User: A tryptophan on a helix stands out at this site on a bacterial ABM domain-containing protein. What should I know about the antibody Fv facing it?

Target: MSQPIYVTAKFRIKTEKLSEANALMQNLITKTLQNEENCISYTYLKNNNVENEFTSFEIWKDADAEANHWTTSHIAEALKQLPEMLETEPEINKWNRI

Starting Fv: VH: EVQLVQSGAEVKKPGASVKVSCKASGYLPFGQFLYWVRQAPGQGLEWIGEIHIGNGETNFNEKFKSRATLTVDTSTSTAYLELSSLRSEDTAVYYCARMFITSYWGQGTLVTVSS VL: DIQMTQSPSSLSASVGDRVTITCKASQNADNKLAWFQQKPGKAPKGLIYSASSLQSGVPSRFSGSGSGTDFTLTISSLQPEDFATYYCQQRYDDPMTFGQGTKVEIK

Predicted complex (target, then binder):
């Protein structure tokens, strides 16, 4: 029995790109939930204490669903824009529920 | 932090094939490309090709397209370059690299082609 | 294919000097230009991406500028550890291509 995969991707956005990045994140939430049947949950969270820091919080039905996410057109489009917006490389972690 | 660790040096005869491995430590998102670049002794850098880690799509420098094969094994986080019909001018250090914001390069694999 | 031409092919400089290296693309490369540093026997190390964005951990004395076809890497005050070969790379179109390299030597 496969287990849901939890993913967090933490990153910081260049201050001058915050508006553009917010629009990109909103579009990713919408496209992921509309087009990926095996996405259980997909959102972005803002750090209340660090204005330009965010994390995704994602739940995938299984490892195949998580892997498929990276092959979608909406992720491919986002990956073209992200280098110009990010201060640092995203820190990506995968988790299993206890 | 991603590290790319490549297989050891190889000595080959003309006409043979070589297969160089590149193992990633740390998380390597499936939505990214892994790049292969070589450097002949005393020469500059030359792009061989790239492979999309998630779906296996490849793009090649036309110079290598007929002789190069790129694969990825996601279960072991290992990518492979195979180059066939080797010639002496294929003697080079072969690098794998990840190029997004931060560039991570493998340590390089020396392939020597001599009779 | 987009050809990348670096100038100069080599230069000699002293610690503290301002060093400028240029890279010219044969066709528009937008801002999809990276700069790398390579020391003998070592893999290249990334310095600049997207023409002017500094990679994390790279000293602020390195900067990049340009777009389209003309790009520049500047080292504002050369340090002993900066003697190396520098490459530009366009990432705009396949095949990705590198400049021929610029060797920065101690005077």
């Amino acid at each position: 029995m496969s287990q849901p995969i939890y993913v967090t991707a933490k990153f910081r956005i260049k201050t001058e790109k915050l508006s553009e990045a917010n629009a990109l994140m909103q579009n990713l939430i919408t496209k992921t939930l509309q087009n990926e049947e095996n996405c259980i949950s997909y959102t972005y969270l803002k750090n209340n204490n660090v204005e330009n820091e965010f994390t995704s919080f994602e739940i995938w039905k299984d490892a195949d669903a998580e892997a498929n996410h990276w092959t979608t057109s909406h992720i491919a489009e986002a990956l073209k824009q992200l280098p110009e917006m990010l201060e640092t490389e995203p820190e990506i972690n995968k988790w299993n529920r206890i | 932090e991603v590290q790319l660790v490549q297989s050891g040096a190889e000595v080959k005869k003309p006409g043979a094939s070589v297969k160089v491995s590149c193992k990633a430590s740390g998380y390597l998102p499936f939505g990214q490309f892994l790049y292969w670049v070589r450097q002949a002794p005393g020469q500059g850098l030359e792009w061989i090709g790239e492979i999309h880690i998630g779906n296996g799509e490849t793009n090649f420098n036309e110079k290598f397209k007929s002789r190069a094969t790129l694969t990825v094994d996601t279960s072991t986080s290992t990518a492979y370059l195979e180059l066939s019909s080797l010639r002496s001018e294929d003697t080079a250090v072969y690098y794998c690299a990840r190029m997004f914001i931060t560039s991570y390069w493998g340590q390089g694999t020396l392939v020597t082609v001599s009779s | 294919d987009i050809q990348m031409t670096q100038s100069p092919s080599s230069l000699s400089a002293s610690v503290g000097d301002r060093v400028t290296i240029t890279c010219k693309a044969s066709q528009n490369a937008d801002n999809k230009l990276a700069w790398f540093q390579q020391k003998p026997g070592k893999a290249p190390k990334g310095l600049i991406y997207s023409a002017s964005s500094l990679q994390s951990g790279v000293p602020s004395r390195f900067s990049g500028s340009g777009s389209g076809t003309d790009f520049t890497l500047t080292i504002s005050s050369l340090q002993p550890e900066d003697f190396a070969t520098y490459y530009c790379q366009q990432r705009y179109d396949d095949p990705m291509t590198f400049g021929q390299g610029t060797k920065v030597e101690i005077k």

Reply: All structures and effects on binding here are computed by a predictive model, not measured. Numbering is sequential along each chain. Binder residues are marked heavy or light; the others are the target's.

User: The first trial changes heavy Pro29 to Asn and heavy Ile101 to Val. Pro29 touches Ile92, and Ile101 touches Pro83 and Leu86. Gain, loss, or wash?

Reply: A large predicted gain, making this the baseline. Heavy Asn29 meets Trp70, heavy Val101 adds Glu89 to the old contacts, and light Tyr49 hydrogen-bonds to Leu86's backbone. The smaller valine may allow closer seating, though neither change is isolated.

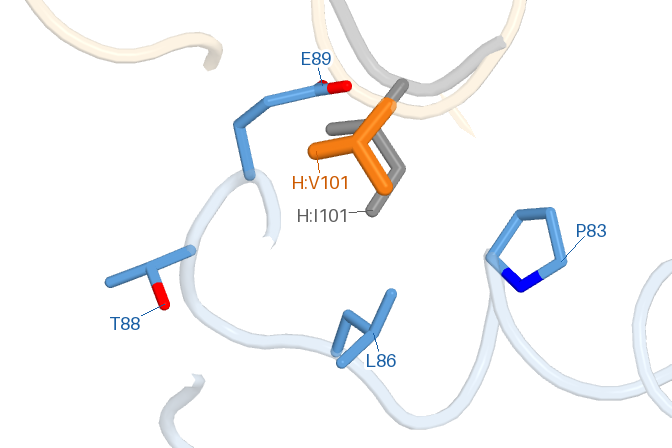
Heavy Ile101 to Val beside Pro83, Leu86, Thr88 and Glu89, with the old side chain gray, the new orange and target residues blue. The close-ups each come from a single predicted structure, whose polar contacts are dashed; the text follows the consensus of the predictions, so the two can differ.

User: Does heavy Phe100 to Tyr with heavy Val101 to Ala damage binding? Both touch Pro83 and Leu86; Phe100 also reaches Leu79 and Pro90, and Val101 reaches Glu89.

Reply: It does; predicted binding suffers badly, and no reliable pose emerges. A hydroxyl may suit this hydrophobic patch poorly, or alanine may leave a gap.

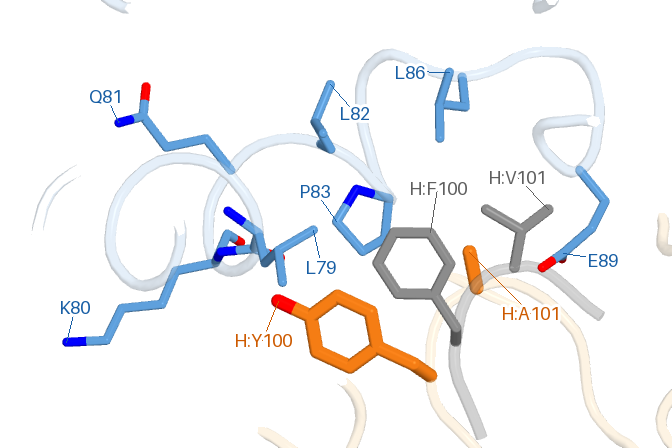
Heavy Phe100 to Tyr and Val101 to Ala, overlaid on the earlier pose near Leu79, Pro83 and Leu86.

User: Is light Tyr49 to Phe with light Ser50 to Leu an improvement? Tyr49 bonds to Leu86's backbone, and Ser50 rests against Glu84.

Reply: No, a predicted step backward. Light Phe49 has no consistent contact, light Leu50 meets Pro83 and Glu84, and light Asp30 sits near the like-charged Glu84. Removing both hydroxyls probably hurts at this polar edge.

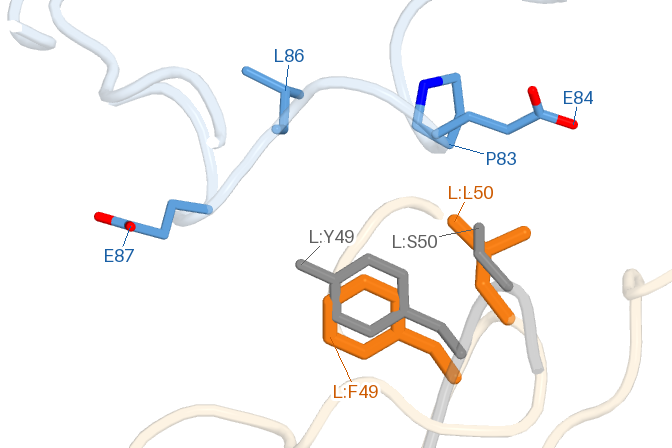
Light Tyr49 to Phe and Ser50 to Leu near Pro83, Glu84, Leu86 and Glu87.

User: Quick check on light Asn31 to Ser with light Gln55 to Glu? Asn31 hydrogen-bonds to Glu84; Gln55 has no lasting contact.

Reply: A large computed gain, and the new baseline. Light Ser31 only grazes Glu84, and light Glu55 makes no consistent contact. Elsewhere, light Lys32 bonds to Lys80's backbone, light Ser50 bonds to Lys14, and heavy His52 meets Thr71. The benefit may be indirect, and could come from either change.

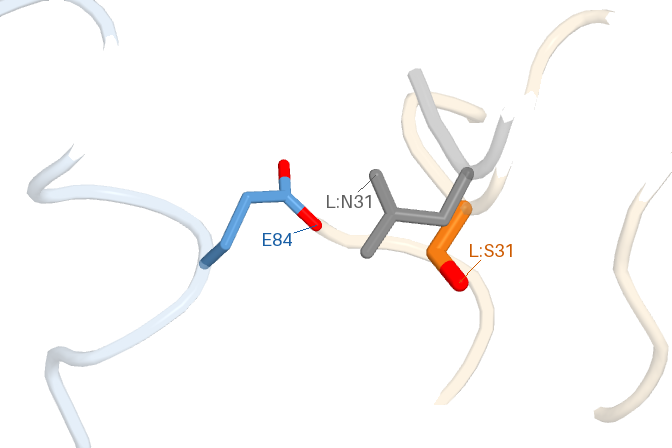
Light Asn31 to Ser beside Glu84.

User: Assess whether heavy Phe30 to Asp with heavy Val101 to His harms binding. Phe30 contacts Trp70, Leu79, Pro90 and Ile92; Val101 contacts Leu86 and Glu89.

Reply: It does, severely, in the prediction, leaving no dependable pose. Burying a charge against hydrophobic residues is probably costly, and histidine may crowd valine's space.

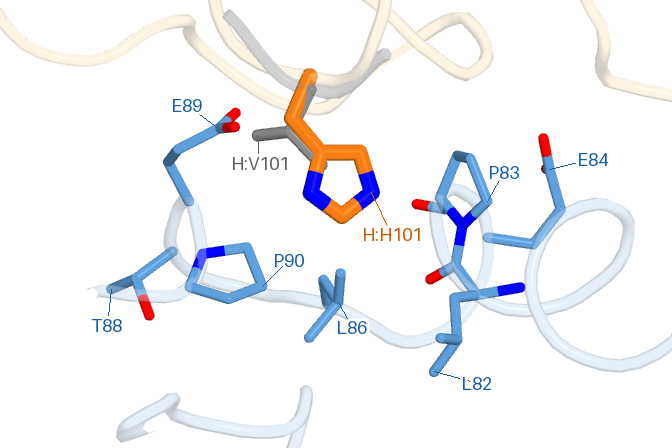
Heavy Val101 to His, overlaid on the earlier pose near Pro83, Leu86 and Glu89.

User: Light Ser31 just brushes Glu84. Does light Ser31 to Gln beat the baseline?

Reply: No, it is predicted to be on par, so serine stays. Glutamine also just brushes Glu84, while light Lys32 gains a salt bridge there. This peripheral position seems to accommodate either polar side chain.

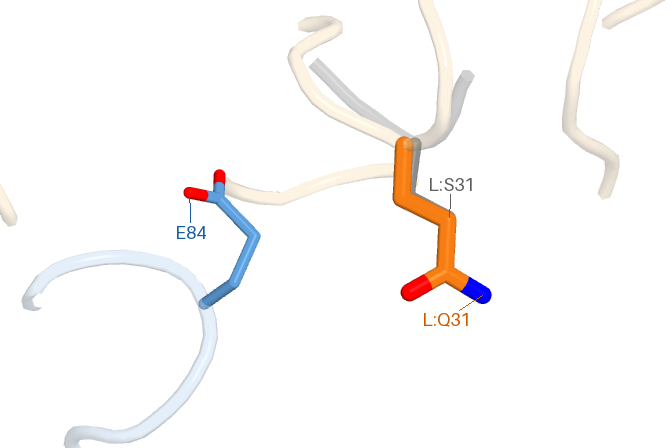
Light Ser31 to Gln beside Glu84.

User: Heavy Tyr27 lies against Ile92 and Lys94, and heavy Thr102 bonds to Glu89 through backbone and side chain. Tyr27 to Phe with Thr102 to Leu: gain, loss, or wash?

Reply: A predicted loss. Heavy Phe27 keeps both contacts. Heavy Leu102 keeps the backbone bond but puts hydrocarbon against Glu89. Losing threonine's hydroxyl is a plausible cause, although tyrosine's goes too.

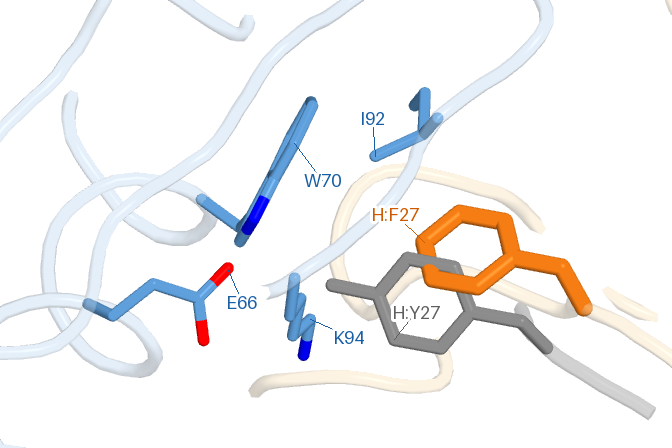
Heavy Tyr27 to Phe among Glu66, Trp70, Ile92 and Lys94.

User: Is heavy Arg98 to Lys with heavy Phe100 to Val damaging? Arg98 forms a salt bridge with Glu89; Phe100 nestles among Leu79, Leu82, Pro83, Leu86 and Pro90.

Reply: It is; modelled binding drops sharply, and the pose becomes uncertain. Valine probably underfills the patch, and lysine may not reproduce arginine's geometry despite keeping its charge.

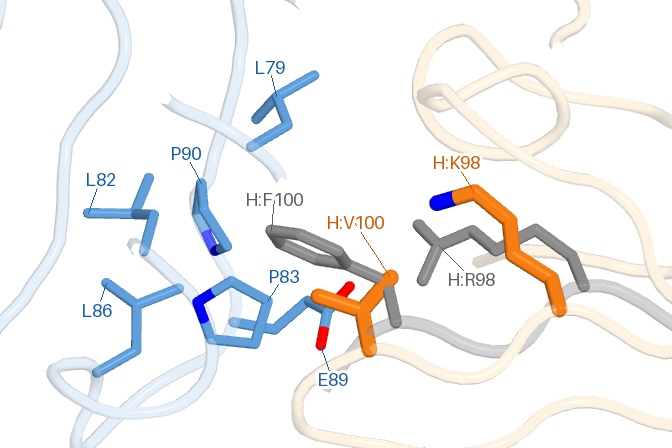
Heavy Arg98 to Lys and Phe100 to Val near Leu79, Leu86, Glu89 and Pro90.

User: Heavy His52 touches Thr71. Is His52 to Arg an improvement?

Reply: No, predicted binding weakens. Arginine bonds to the backbones of Trp70, Thr71 and Thr72 and touches Thr71 and Ala76, so the contacts don't explain the decline. Immobilizing a long, charged side chain may cost more than it returns.

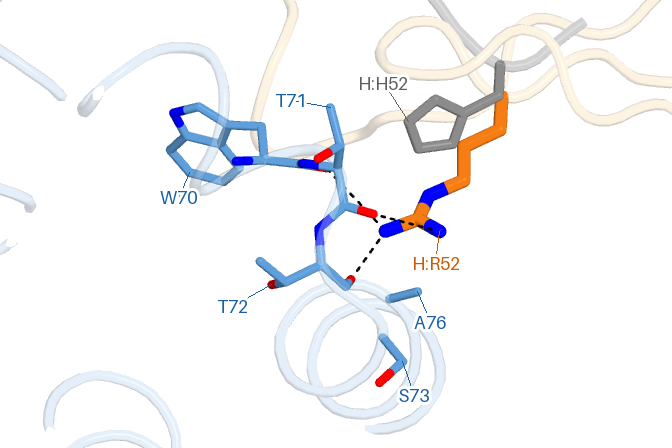
Heavy His52 to Arg beside Trp70, Thr71, Thr72 and Ala76.

User: Which way does heavy Gly31 to Leu with heavy Arg98 to Leu go? Gly31 skims Trp70 and Leu79; Arg98 pairs with Glu89.

Reply: A computed loss. Heavy Leu31 skims Glu89 instead, and heavy Leu98 has no stable contact. Light Ser50 loses its Lys14 bond as contacts shift. The missing salt bridge is a likely contributor, though bulk replacing glycine may matter too.

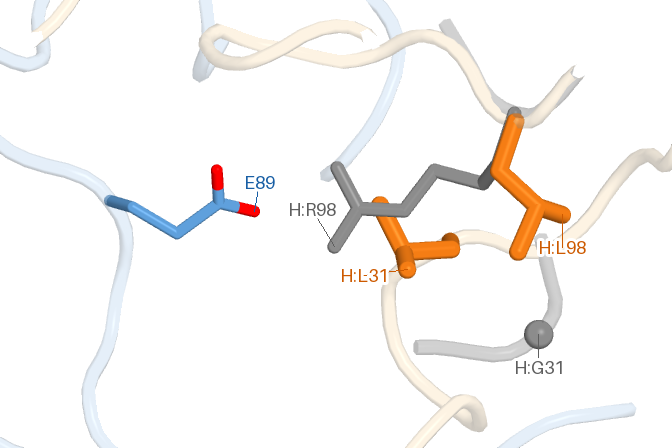
Heavy Gly31 to Leu and Arg98 to Leu near Glu89, with the old binder overlaid on the new pose.

User: Does binding suffer with heavy Val101 to Asn and heavy Thr102 to Tyr? Val101 touches Leu86 and Glu89, and Thr102 bonds to Glu89.

Reply: It does; the predicted drop is large, with no trustworthy pose. Asparagine may be too polar beside Leu86, or tyrosine too bulky beside Glu89.

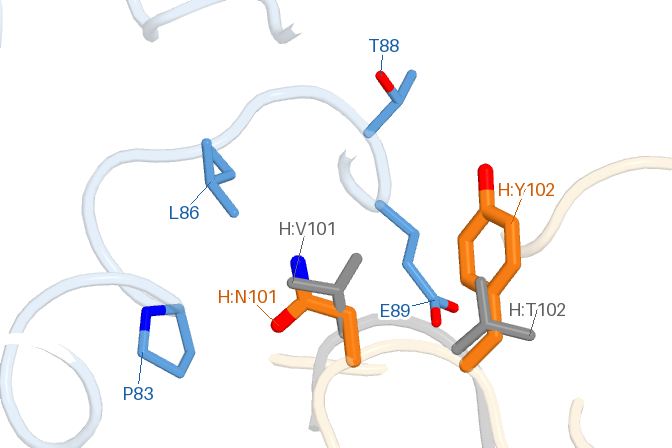
Heavy Val101 to Asn and Thr102 to Tyr near Pro83, Leu86, Thr88 and Glu89.

User: Light Ser50 hydrogen-bonds to Lys14 and Glu84. Does Ser50 to Asn improve on the baseline?

Reply: No, it is a big predicted step backward. Asparagine loses both bonds and only grazes Pro83 and Glu84. With leucine also appearing in a design predicted to be weaker, serine's small size and hydroxyl both seem important.

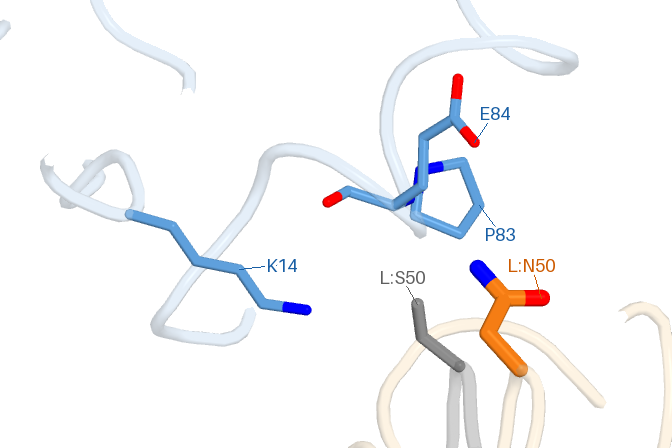
Light Ser50 to Asn near Lys14, Pro83 and Glu84.

User: Heavy Phe30 contacts Trp70, Leu79, Pro90 and Ile92. Phe30 to Ile: gain, loss, or wash?

Reply: A predicted gain, and it becomes the baseline. Isoleucine sits against Ala67 and Trp70. Although it reaches fewer residues, it may fit that helix better while staying hydrophobic, unlike the earlier aspartate.

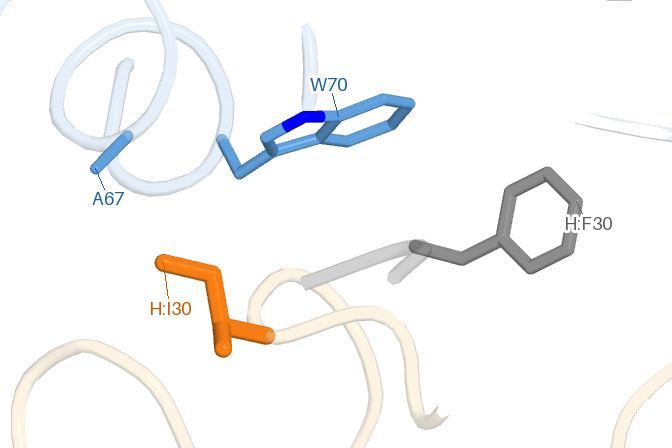
Heavy Phe30 to Ile beside Ala67 and Trp70, with the old binder overlaid on the new pose.

User: Assess heavy Gly31 to Pro with heavy Gly54 to Val. Gly31 lightly touches Trp70 and Leu79, and Gly54 lightly touches Thr71.

Reply: Predicted binding suffers. Proline meets Trp70, valine meets Thr71, and heavy Tyr27 and Asn29 gain bonds to the target's backbone. But heavy Asn29 leaves Trp70 and heavy Ile30 leaves Ala67, suggesting the loop is displaced.

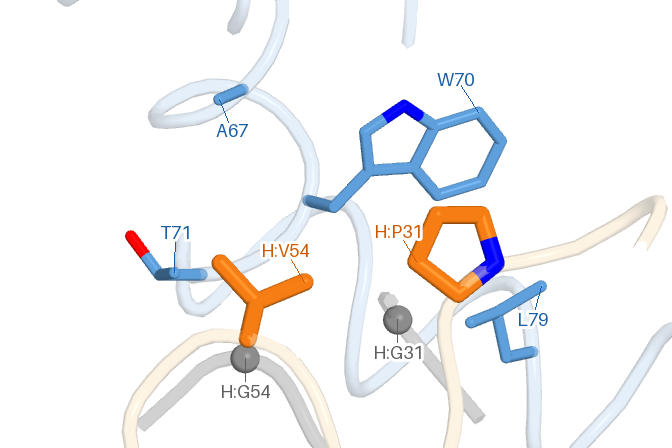
Heavy Gly31 to Pro and Gly54 to Val near Ala67, Trp70, Thr71 and Leu79.

User: Is heavy Gly31 to Pro alone, at that same spot by Trp70 and Leu79, an improvement?

Reply: No, another predicted step backward. Proline meets Trp70, and heavy Asn29 and Ile30 again lose those contacts. Proline is thus enough to hurt; with the leucine variant also predicted to be weaker, the loop probably benefits from glycine's smallness or flexibility.

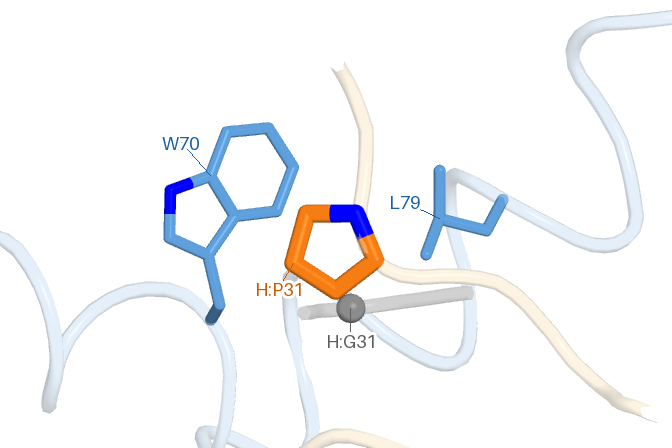
Heavy Gly31 to Pro beside Trp70 and Leu79.

User: Which design is best overall?

Reply: The one carrying heavy Pro29 to Asn, Phe30 to Ile and Ile101 to Val, plus light Asn31 to Ser and Gln55 to Glu. Its interface is confidently modelled, and its predicted binding far exceeds the starting design's.

Final Fv: VH: EVQLVQSGAEVKKPGASVKVSCKASGYLNIGQFLYWVRQAPGQGLEWIGEIHIGNGETNFNEKFKSRATLTVDTSTSTAYLELSSLRSEDTAVYYCARMFVTSYWGQGTLVTVSS VL: DIQMTQSPSSLSASVGDRVTITCKASQNADSKLAWFQQKPGKAPKGLIYSASSLESGVPSRFSGSGSGTDFTLTISSLQPEDFATYYCQQRYDDPMTFGQGTKVEIK

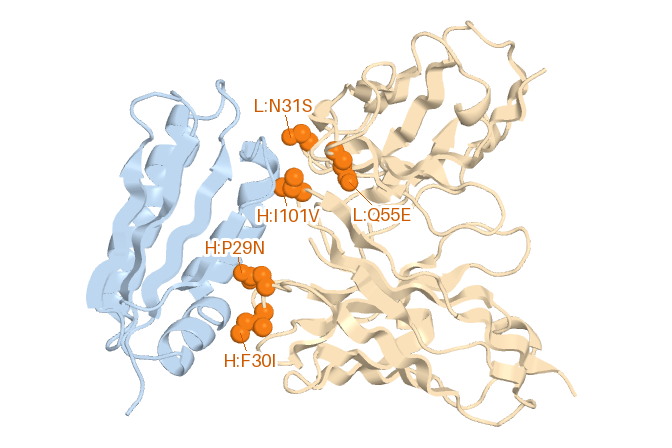
The final complex, target pale blue and binder pale orange, with side chains that differ from the start as orange spheres.

User: What does this target want from a binder?

Reply: The predictions favor hydrophobic contact flanked by well-placed polar groups. Heavy Phe100 and Val101 cover the patch around Pro83 and Leu86, while heavy Arg98 and Thr102 offer Glu89 a positive charge and hydrogen bonds. Support for these comes from paired changes, so their individual importance is uncertain.

Near Trp70 and Thr71, the predictions prefer branched, hydrophobic heavy Ile30, flexible heavy Gly31, and histidine over arginine at heavy 52. On the light chain, they favor Ser50's small hydroxyl between Lys14 and Glu84, with Tyr49 bonding to nearby target backbone.

The predictions argue against polar groups on the hydrophobic patch, larger residues at light 50, proline at heavy 31, and assuming that extra contacts improve predicted binding.